# Substitutions in an antibody Fv modelled against a Nocardia DUF4351 protein

The target was a DUF4351 domain-containing protein from Nocardia asteroides, possibly a single domain of it. The site was mostly helical and rich in charged side chains.

Target sequence: MSEPEALVTTADRLRAEGELRGRAEGEARGEVRGVVKTLLNQLRLKFGVVPEDVVETVRVADPDDLNRWAGQILTADTIEETLR

Starting Fv: VH: QVQLQQSDAELVKPGASVKISCKASGYNGTFIVIHWAKQKPEQGLEWIGYINFKLGKTKYNEKFKGKATLTADKSSSTAYMQLNSLTSEDSAVYFCKRSAPPHWGQGTTLTVSS VL: DIQMTQSPASLSVSVGETVTITCRASENIDNDVAWYQQKQGKSPQLLVYAADKLEDGVPSRFSGSGSGTQYSLKINSLQSEDFGSYYCQHDLFNIITFGGGTRLEIK

In silico complex, binder last:
């Protein structure tokens, strides 16, 4: 169902496109935030207390590092080994 | 208790490079992350990037790629930031900071003057 | 990137008044917000972390609140030592953004 043409301008279209792009970027960051929270919880469950510098390391990490670490936690014996 | 001690103020000419240091003391962890921020007079704070001492991992704000280079010497617990191709726009106070727990260095004033 | 819009840019108020400073994120940041106070010529000092958790040693007249994209720092019964600049900050994963700052001055 399209909006009536009389109510939509070129500026309205550009604004809508910017909002859609912003929403997609936010969803990607939300996914990374979810992985960060999950990994920190897994570290706590497996190793106990997670030091604050480890928390910061995970919170600033790139998605590729986070995904690698999420796999490594399955076999790692230490937090250090997990984050190698 | 962690403390962050930065190097002294610098007065340099345009086109030069400078290396600012941030020495961490009271450090007990196996990982340490140091962030850097820029603050021009009467202006807000801009994040430059971080370095992780243990992993050697760095990340930069896109605005500062090519301008700043972050390094660390784990044996002396010192982070470094090199700023290249200096112009008057680089004149600012530069802070190092740790986010967990939050602590800030005292700041290093850089003045770029012809 | 996430944008942090802080308001107001400046305030002129009297001792004893209550002030509220706001910070709006361009997207949900799930309470990953810190508030800092910065005095002239000094380093920023942490007041509030995780949106609403008061840092140890910070007077209880400071409080943080908010969720999603809207966050606030409230200062009840302003004291003379509270004048200075205030900044919100978020750090999601590998990006840190500061709000533009609020300069709090004596009226």
């Amino acid at each position: 169902m399209s909006e009536p043409e009389a109510l939509v301008t070129t500026a309205d279209r550009l604004r809508a496109e910017g909002e859609l792009r912003g929403r997609a970027e936010g969803e990607a960051r939300g996914e990374v935030r979810g992985v960060v929270k999950t990994l920190l919880n897994q570290l706590r469950l497996k190793f106990g207390v997670v030091p604050e510098d480890v928390v910061e390391t995970v919170r600033v990490a790139d998605p590729d590092d986070l995904n690698r670490w999420a796999g490594q936690i399955l076999t790692a014996d230490t937090i250090e080994e997990t984050l190698r | 208790q962690v403390q962050l001690q930065q190097s002294d103020a610098e007065l340099v000419k345009p086109g030069a490079s400078v290396k600012i240091s941030c020495k961490a003391s009271g450090y007990n962890g196996t990982f340490i992350v140091i962030h850097w921020a820029k603050q021009k007079p009467e202006q807000g704070l801009e994040w430059i990037g971080y370095i992780n001492f243990k992993l050697g991992k760095t990340k930069y704000n896109e605005k500062f790629k090519g301008k700043a280079t972050l390094t660390a010497d784990k044996s002396s617990s010192t982070a470094y930031m090199q700023l290249n191709s200096l112009t008057s726009e680089d004149s600012a106070v530069y802070f190092c900071k740790r986010s967990a727990p939050p602590h800030w260095g005292q700041g290093t004033t850089l003045t770029v003057s012809s | 990137d996430i944008q942090m819009t802080q308001s107001p840019a400046s305030l002129s108020v009297s001792v004893g008044e209550t002030v509220t400073i706001t910070c709006r994120a361009s997207e949900n940041i799930d309470n990953d917000v810190a508030w800092y106070q910065q005095k002239q010529g000094k380093s920023p000092q942490l007041l509030v972390y995780a949106a609403d958790k008061l840092e140890d040693g910070v007077p209880s007249r400071f409080s943080g609140s908010g969720s999603g994209t809207q966050y606030s720092l409230k200062i009840n019964s302003l004291q003379s030592e509270d004048f200075g600049s205030y900044y919100c900050q978020h750090d999601l994963f590998n990006i840190i953004t500061f709000g533009g700052g609020t300069r709090l001055e004596i009226k």

All structures and binding effects were computed in silico, and none was measured. Numbering ran sequentially along each chain, without an antibody numbering scheme. Each mutant was built on and compared with the template, the best design up to that point.

## Heavy-chain arginine in place of Val33, lysine in place of Ser99, valine in place of Ala100

The mutant scored far below the template and had no reliable pose. In CDR-H1, Val33 had rested against target Glu56 and Thr57, while in CDR-H3, Ser99 had grazed Glu56 and Ala100 had lain against Glu52. Larger side chains may have crowded this surface despite the attractive charges.

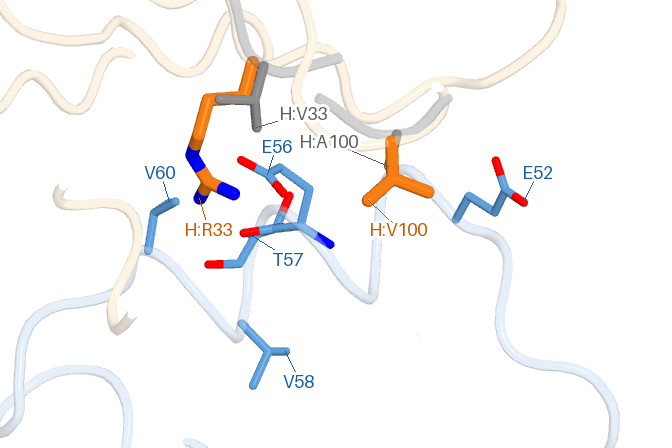
Heavy-chain Arg33 and Val100, laid onto the earlier pose near target Glu52, Glu56 and Thr57, with old side chains gray, new ones orange and target residues blue. Throughout, dashed lines are the polar contacts of just the one model drawn; the description keeps to bonds found in a majority of the models.

## Heavy-chain tyrosine in place of Lys54, serine in place of Ala100; light-chain phenylalanine in place of Leu92

Computed binding went up, and this became the template. In CDR-H2, Tyr54 traded lysine's salt bridge with target Glu80 for packing against Leu83 and Arg84. Ser100 added hydrogen bonds to target Glu52 and Glu56, and CDR-L3 Phe92 reached beyond target Arg33 to Val36 and Arg59. Any of these could have outweighed the losses, which included the heavy-chain Lys59 salt bridge to target Asp62.

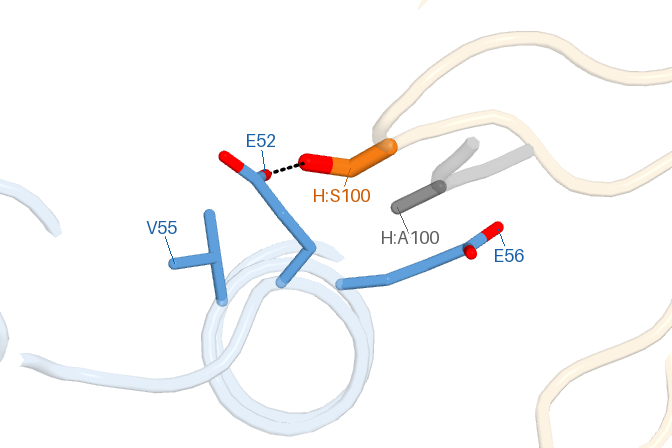
Serine in place of heavy-chain Ala100, with target Glu52 and Glu56.

## Heavy-chain arginine in place of Asn28, glutamate in place of Arg98, arginine in place of Pro101

This combination was computed to be strongly unfavorable, and its placement was uncertain. Asn28 had brushed target Asp53, and Pro101 had leaned on Glu52. Arg98 had sat near target Glu52, Asp53 and Glu56, so reversing its charge plausibly introduced repulsion.

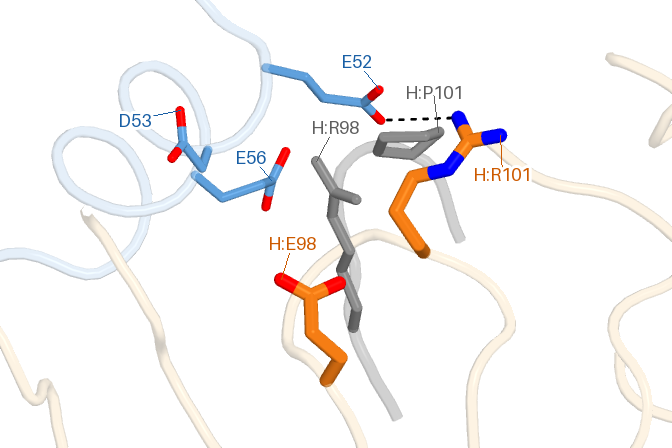
Heavy-chain Glu98 and Arg101, with target Glu52, Asp53 and Glu56.

## Heavy-chain phenylalanine in place of Tyr50, isoleucine in place of Tyr54

The pair ranked worse. Phe50 still packed against target Val60 but, lacking a hydroxyl, lost the hydrogen bond to its backbone. Ile54 made no lasting contact where tyrosine had reached target Leu83 and Arg84. Backbone hydrogen bonds from heavy-chain Ser99 and Ser100 to target Glu56 also disappeared.

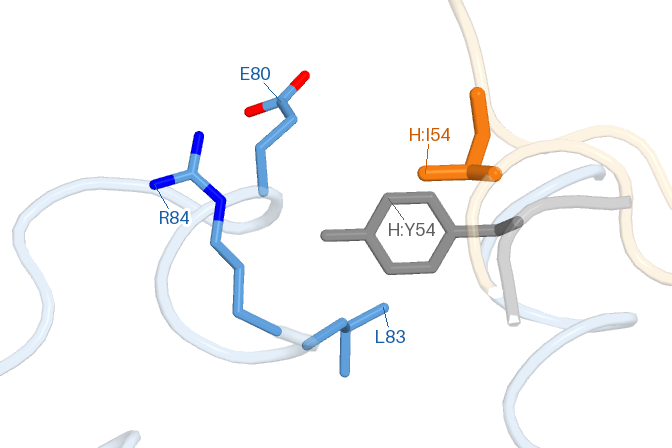
Isoleucine in place of heavy-chain Tyr54, with target Glu80, Leu83 and Arg84.

## Heavy-chain alanine in place of Ser100, leucine in place of Pro101; light-chain asparagine in place of Lys53

Computed binding dropped sharply, leaving no dependable pose. Alanine removed the hydroxyl beside target Glu52 and Glu56, and replacing the rigid proline against Glu52 may have reshaped CDR-H3. Lys53, in CDR-L2, had made no consistent contact.

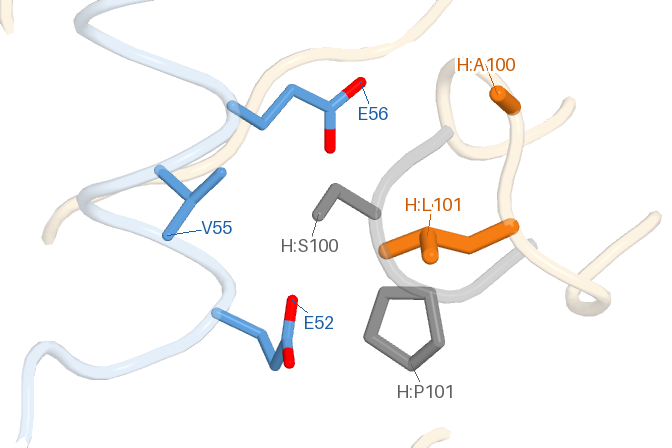
Heavy-chain Ala100 and Leu101, laid onto the earlier pose near target Glu52 and Glu56.

## Heavy-chain arginine in place of both Leu55 and Lys57; light-chain leucine in place of Asp91

These substitutions were predicted to be very harmful, and the Fv could not be placed confidently. Leu55 had packed against target Trp69, a hydrophobic contact that arginine might suit poorly. Lys57 had paired with target Asp62 and Asp65, whereas Asp91 had only skimmed target Arg59 in this template.

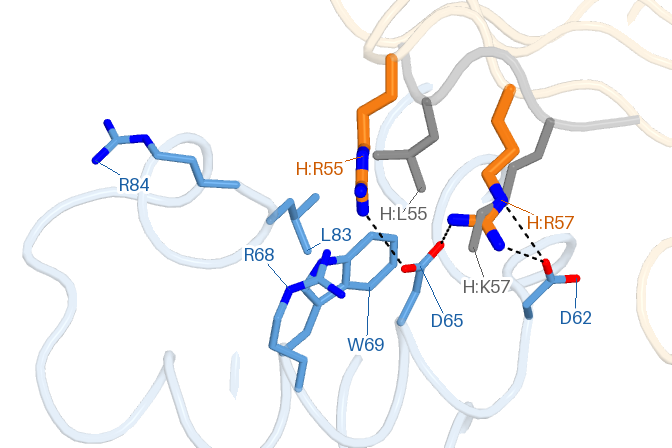
Heavy-chain Arg55 and Arg57, with target Asp62, Asp65 and Trp69.

## Heavy-chain asparagine in place of Phe31, glutamine in place of Tyr54, threonine in place of Ser99

The mutant ranked far worse, without a trustworthy pose. Phe31 had covered target Asp53, Val54, Glu80 and Leu83, and Tyr54 had also met Leu83, so exchanging both rings for amides probably sacrificed packing. Threonine added a branch where Ser99 had made a backbone hydrogen bond to target Glu56.

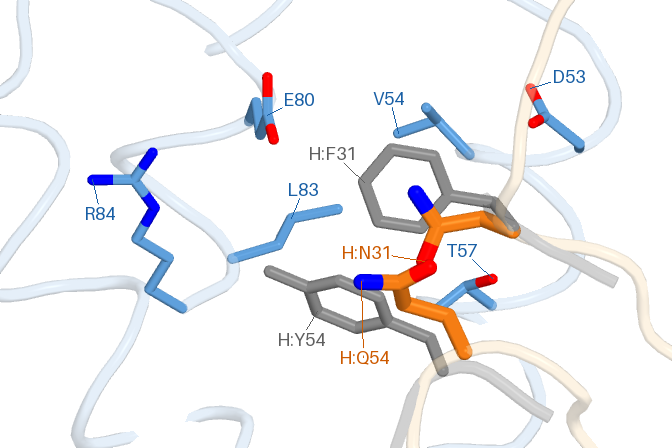
Heavy-chain Asn31 and Gln54, with target Asp53, Val54, Glu80 and Leu83.

## Heavy-chain tyrosine in place of Phe31, glycine in place of Pro102

Computed binding rose greatly, and both substitutions entered the template. Tyr31 kept the packing against target Asp53, Val54 and Leu83, exchanged Glu80 for Thr57, and made backbone hydrogen bonds to Asp53 and Thr57. Position 102 had no steady contact before or after, though glycine may have let CDR-H3 relax. The interface shifted elsewhere too, with heavy-chain His35 and Tyr50 losing hydrogen bonds, so neither substitution could take sole credit.

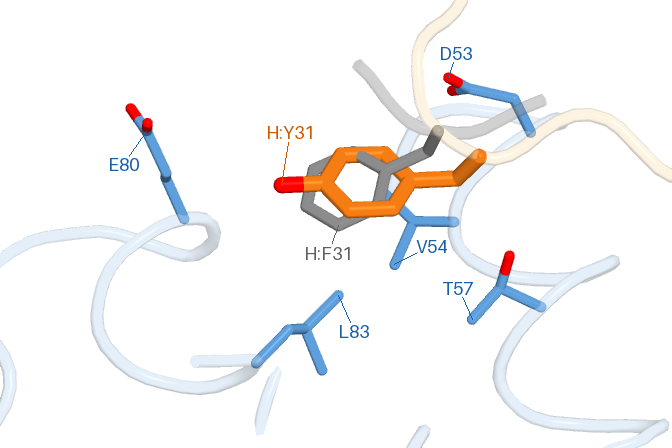
Tyrosine in place of heavy-chain Phe31, with target Asp53, Val54, Thr57 and Leu83.

## Heavy-chain glutamine in place of Val33; light-chain glutamine in place of Asp30

The pair was computed to be highly unfavorable and gave no convincing pose. Val33 had fitted against target Glu56 and Val60, with a backbone hydrogen bond to Glu56, and glutamine may have been too long there. In CDR-L1, neutralizing Asp30 removed the charge that had paired with target Arg33 and Lys37.

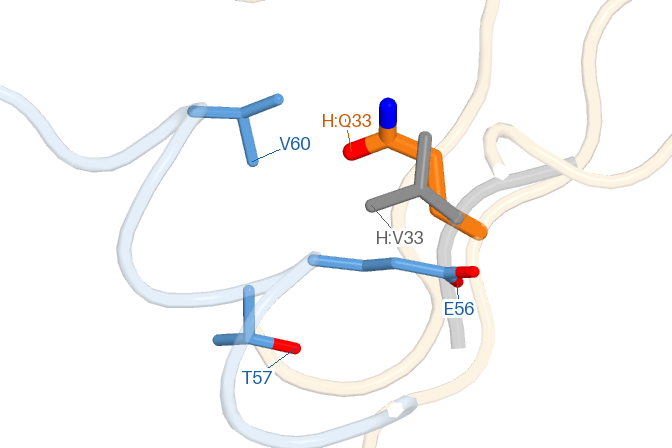
Glutamine in place of heavy-chain Val33, with target Glu56, Thr57 and Val60.

## Heavy-chain methionine in place of Tyr54, histidine in place of Lys57, lysine in place of His103

This mutant fell far below the template, and its pose was unresolved. Methionine lacked the hydroxyl of Tyr54, which had hydrogen-bonded to the backbone of target Leu83. Histidine, short and mostly neutral, was unlikely to reproduce lysine's salt bridge with target Asp62. His103 had hydrogen-bonded to target Glu52.

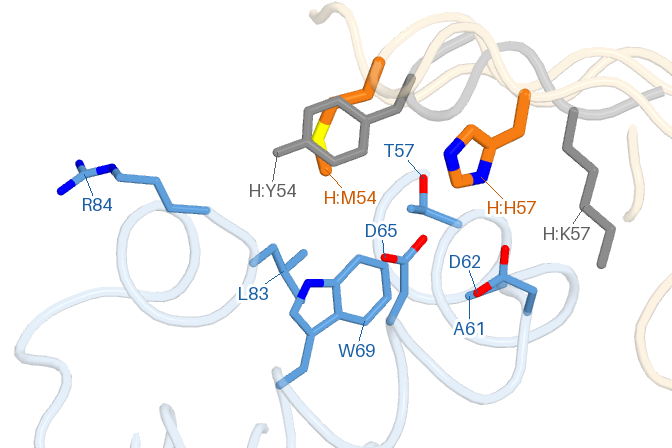
Heavy-chain Met54 and His57, with target Asp62, Asp65 and Leu83.

## Heavy-chain alanine in place of Asn52; light-chain asparagine in place of Lys53, aspartate in place of Phe93

The set was predicted to be helpful and became the template. Ala52 gave up a hydrogen bond to target Thr57 and most contact with Val60, but heavy-chain Tyr54 and Leu55 newly packed against those residues, perhaps using the freed space. Asp93 lost phenylalanine's contacts with target Val32 and Arg33 yet stayed against Arg29, where negative charge may have suited. Asn53 remained out of steady contact.

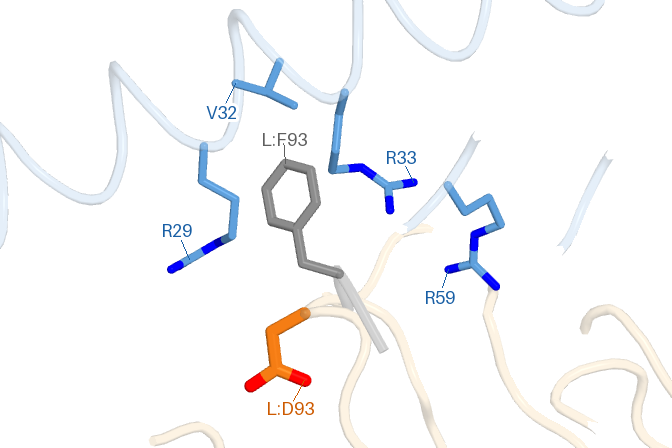
Aspartate in place of light-chain Phe93, with target Arg29, Val32 and Arg33.

## Heavy-chain glycine in place of Tyr31; light-chain glutamate in place of Asp91

Computed binding went down. Gly31 retained the backbone hydrogen bonds to target Asp53 and Thr57 but none of the ring's packing. Glu91 lost aspartate's salt bridge and backbone hydrogen bond to target Arg59, suggesting that length mattered as well as charge.

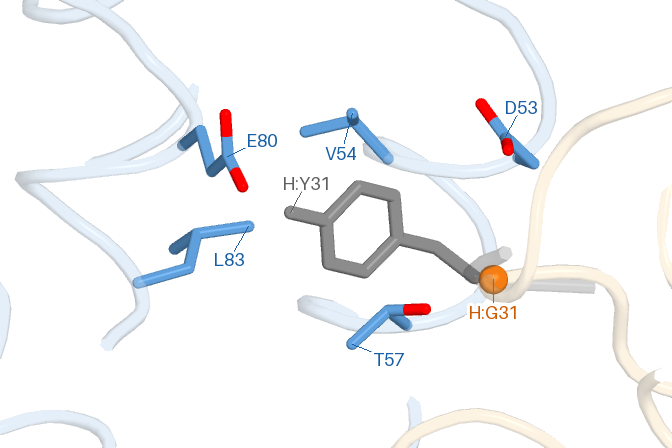
Glycine in place of heavy-chain Tyr31, with target Asp53, Val54, Thr57 and Leu83.

## Heavy-chain leucine in place of Ile32; light-chain glycine in place of Asp93, phenylalanine in place of Asn94

The mutant scored level with the template, which was kept. Leu32 and Gly93 loosened contact with target Asp53 and Arg29, respectively. Phe94 exchanged asparagine's contacts with target Val60 and the Arg59 backbone for packing against Arg33, Val36 and Arg59, possibly offsetting those losses.

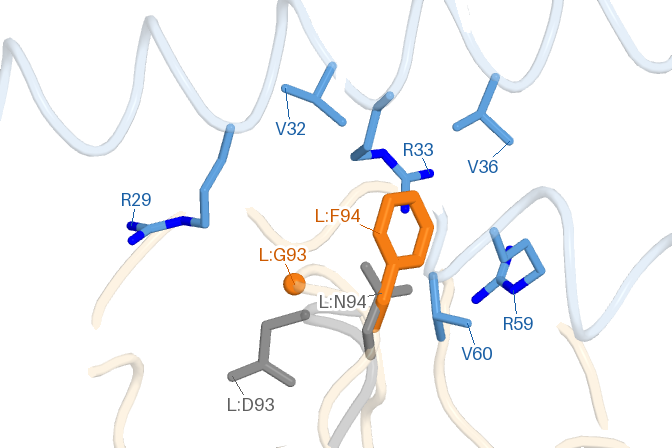
Light-chain Gly93 and Phe94, with target Arg29, Arg33, Val36 and Arg59.

## Heavy-chain tyrosine in place of Val33; light-chain glutamine in place of Phe92

These changes were predicted to be severely harmful, and no credible pose emerged. Tyrosine probably overfilled the space beside target Glu56, consistent with the other enlargements of Val33. Glutamine also removed the ring that had lain against target Arg33.

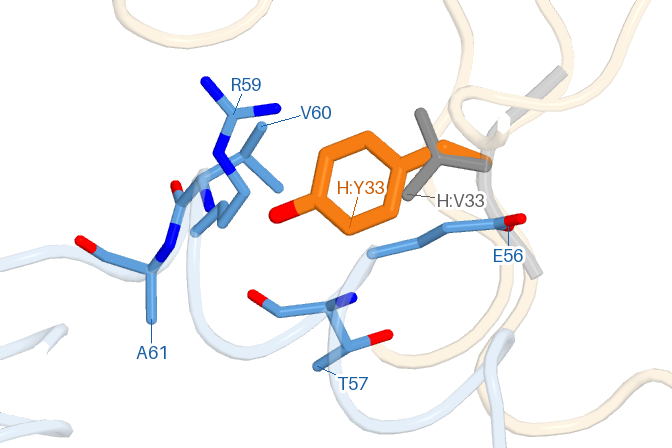
Tyrosine in place of heavy-chain Val33, laid onto the earlier pose near target Glu56, Thr57 and Val60.

## Heavy-chain aspartate in place of Asn28, leucine in place of Tyr31, phenylalanine in place of Arg98

The mutant ranked much worse. Leu31 packed against the same target residues as tyrosine, but the backbone hydrogen bonds were gone. Asp28 lost a faint contact with target Asp53. Phe98 forfeited the salt bridge to target Glu56, which now lay near the like-charged light-chain Asp91, a plausible source of repulsion.

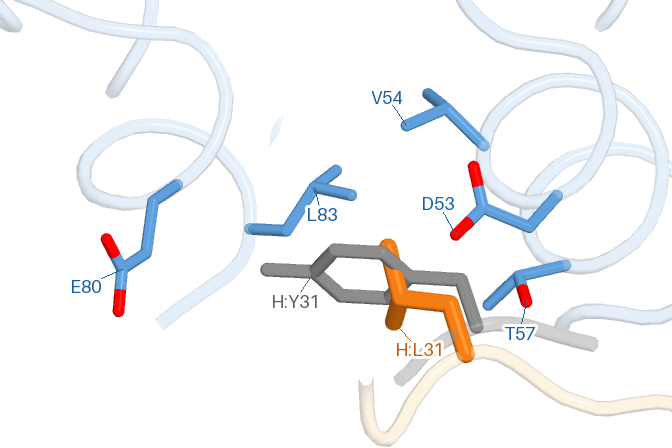
Leucine in place of heavy-chain Tyr31, with target Asp53, Val54, Thr57 and Leu83.

## Heavy-chain leucine in place of Ile32, alanine in place of Ser100; light-chain alanine in place of Glu55

The combination was predicted to be harmless but was not adopted. Leu32 only grazed target Asp53, Ala100 lost serine's hydrogen bonds to target Glu56, and light-chain position 55 had no steady contact either way. Although heavy-chain Tyr27 gained a hydrogen bond to target Asp53, the contacts did not clearly explain this tolerance.

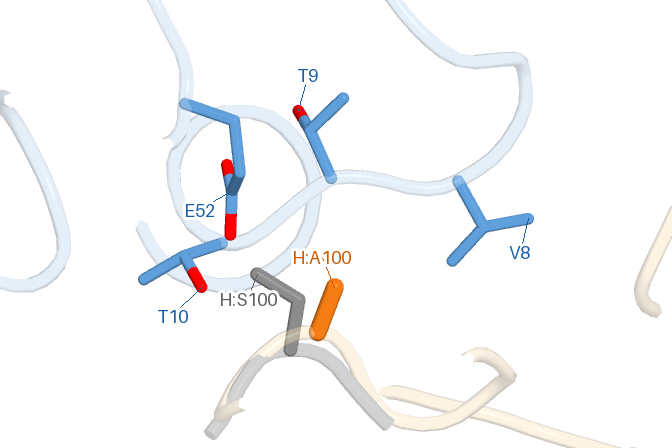
Alanine in place of heavy-chain Ser100, with the old binder laid onto the new pose near target Val8, Thr9, Thr10 and Glu52.

## Heavy-chain asparagine in place of Ser100, tyrosine in place of His103; light-chain tyrosine in place of Asn94

Computed binding hardly moved, and the template stood. Asn100 hydrogen-bonded to target Glu52 instead of Glu56, and Tyr103 preserved histidine's bond to Glu52. Tyr94 packed against target Arg33, Val36 and Arg59, as phenylalanine had, while light-chain Asp32 lost its salt bridge to Arg59.

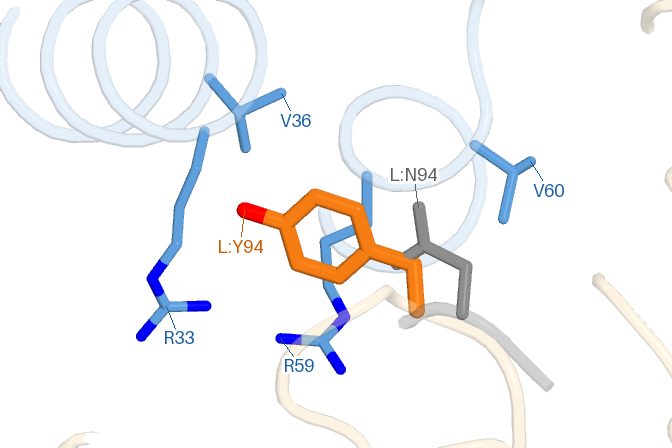
Tyrosine in place of light-chain Asn94, with target Arg33, Val36 and Arg59.

## The final design and the target's preferences

The best design ranked far better than the start and had a confidently predicted interface. It carried heavy-chain Tyr31, Ala52, Tyr54, Ser100 and Gly102, with light-chain Asn53, Phe92 and Asp93.

Final Fv: VH: QVQLQQSDAELVKPGASVKISCKASGYNGTYIVIHWAKQKPEQGLEWIGYIAFYLGKTKYNEKFKGKATLTADKSSSTAYMQLNSLTSEDSAVYFCKRSSPGHWGQGTTLTVSS VL: DIQMTQSPASLSVSVGETVTITCRASENIDNDVAWYQQKQGKSPQLLVYAADNLEDGVPSRFSGSGSGTQYSLKINSLQSEDFGSYYCQHDFDNIITFGGGTRLEIK

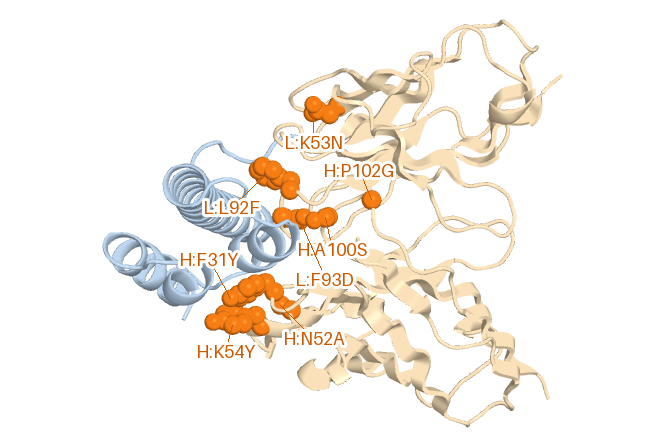
The final complex, with the target pale blue, the binder pale orange and side chains differing from the start as orange spheres.

Because substitutions came in groups, preferences at single positions remained inferences. On the heavy chain, the predictions favored tyrosines at 31 and 54 around target Thr57 and Leu83, compact Val33 beside Glu56, and hydrophobic Leu55 against Val60 and Trp69. They favored positive charges at Arg98 and Lys57, facing target Glu56 and Asp62. On the light chain, they favored acidic Glu27, Asp30, Asp32 and Asp91 opposite target Arg29, Arg33, Lys37 and Arg59, with aromatic Phe92 against Arg33.

Heavy-chain positions 32 and 100 and light-chain positions 93 and 94 tolerated some variation. The predictions argued against enlarging heavy-chain Val33, replacing heavy-chain Pro101, removing the interface rings, or disrupting the complementary charges.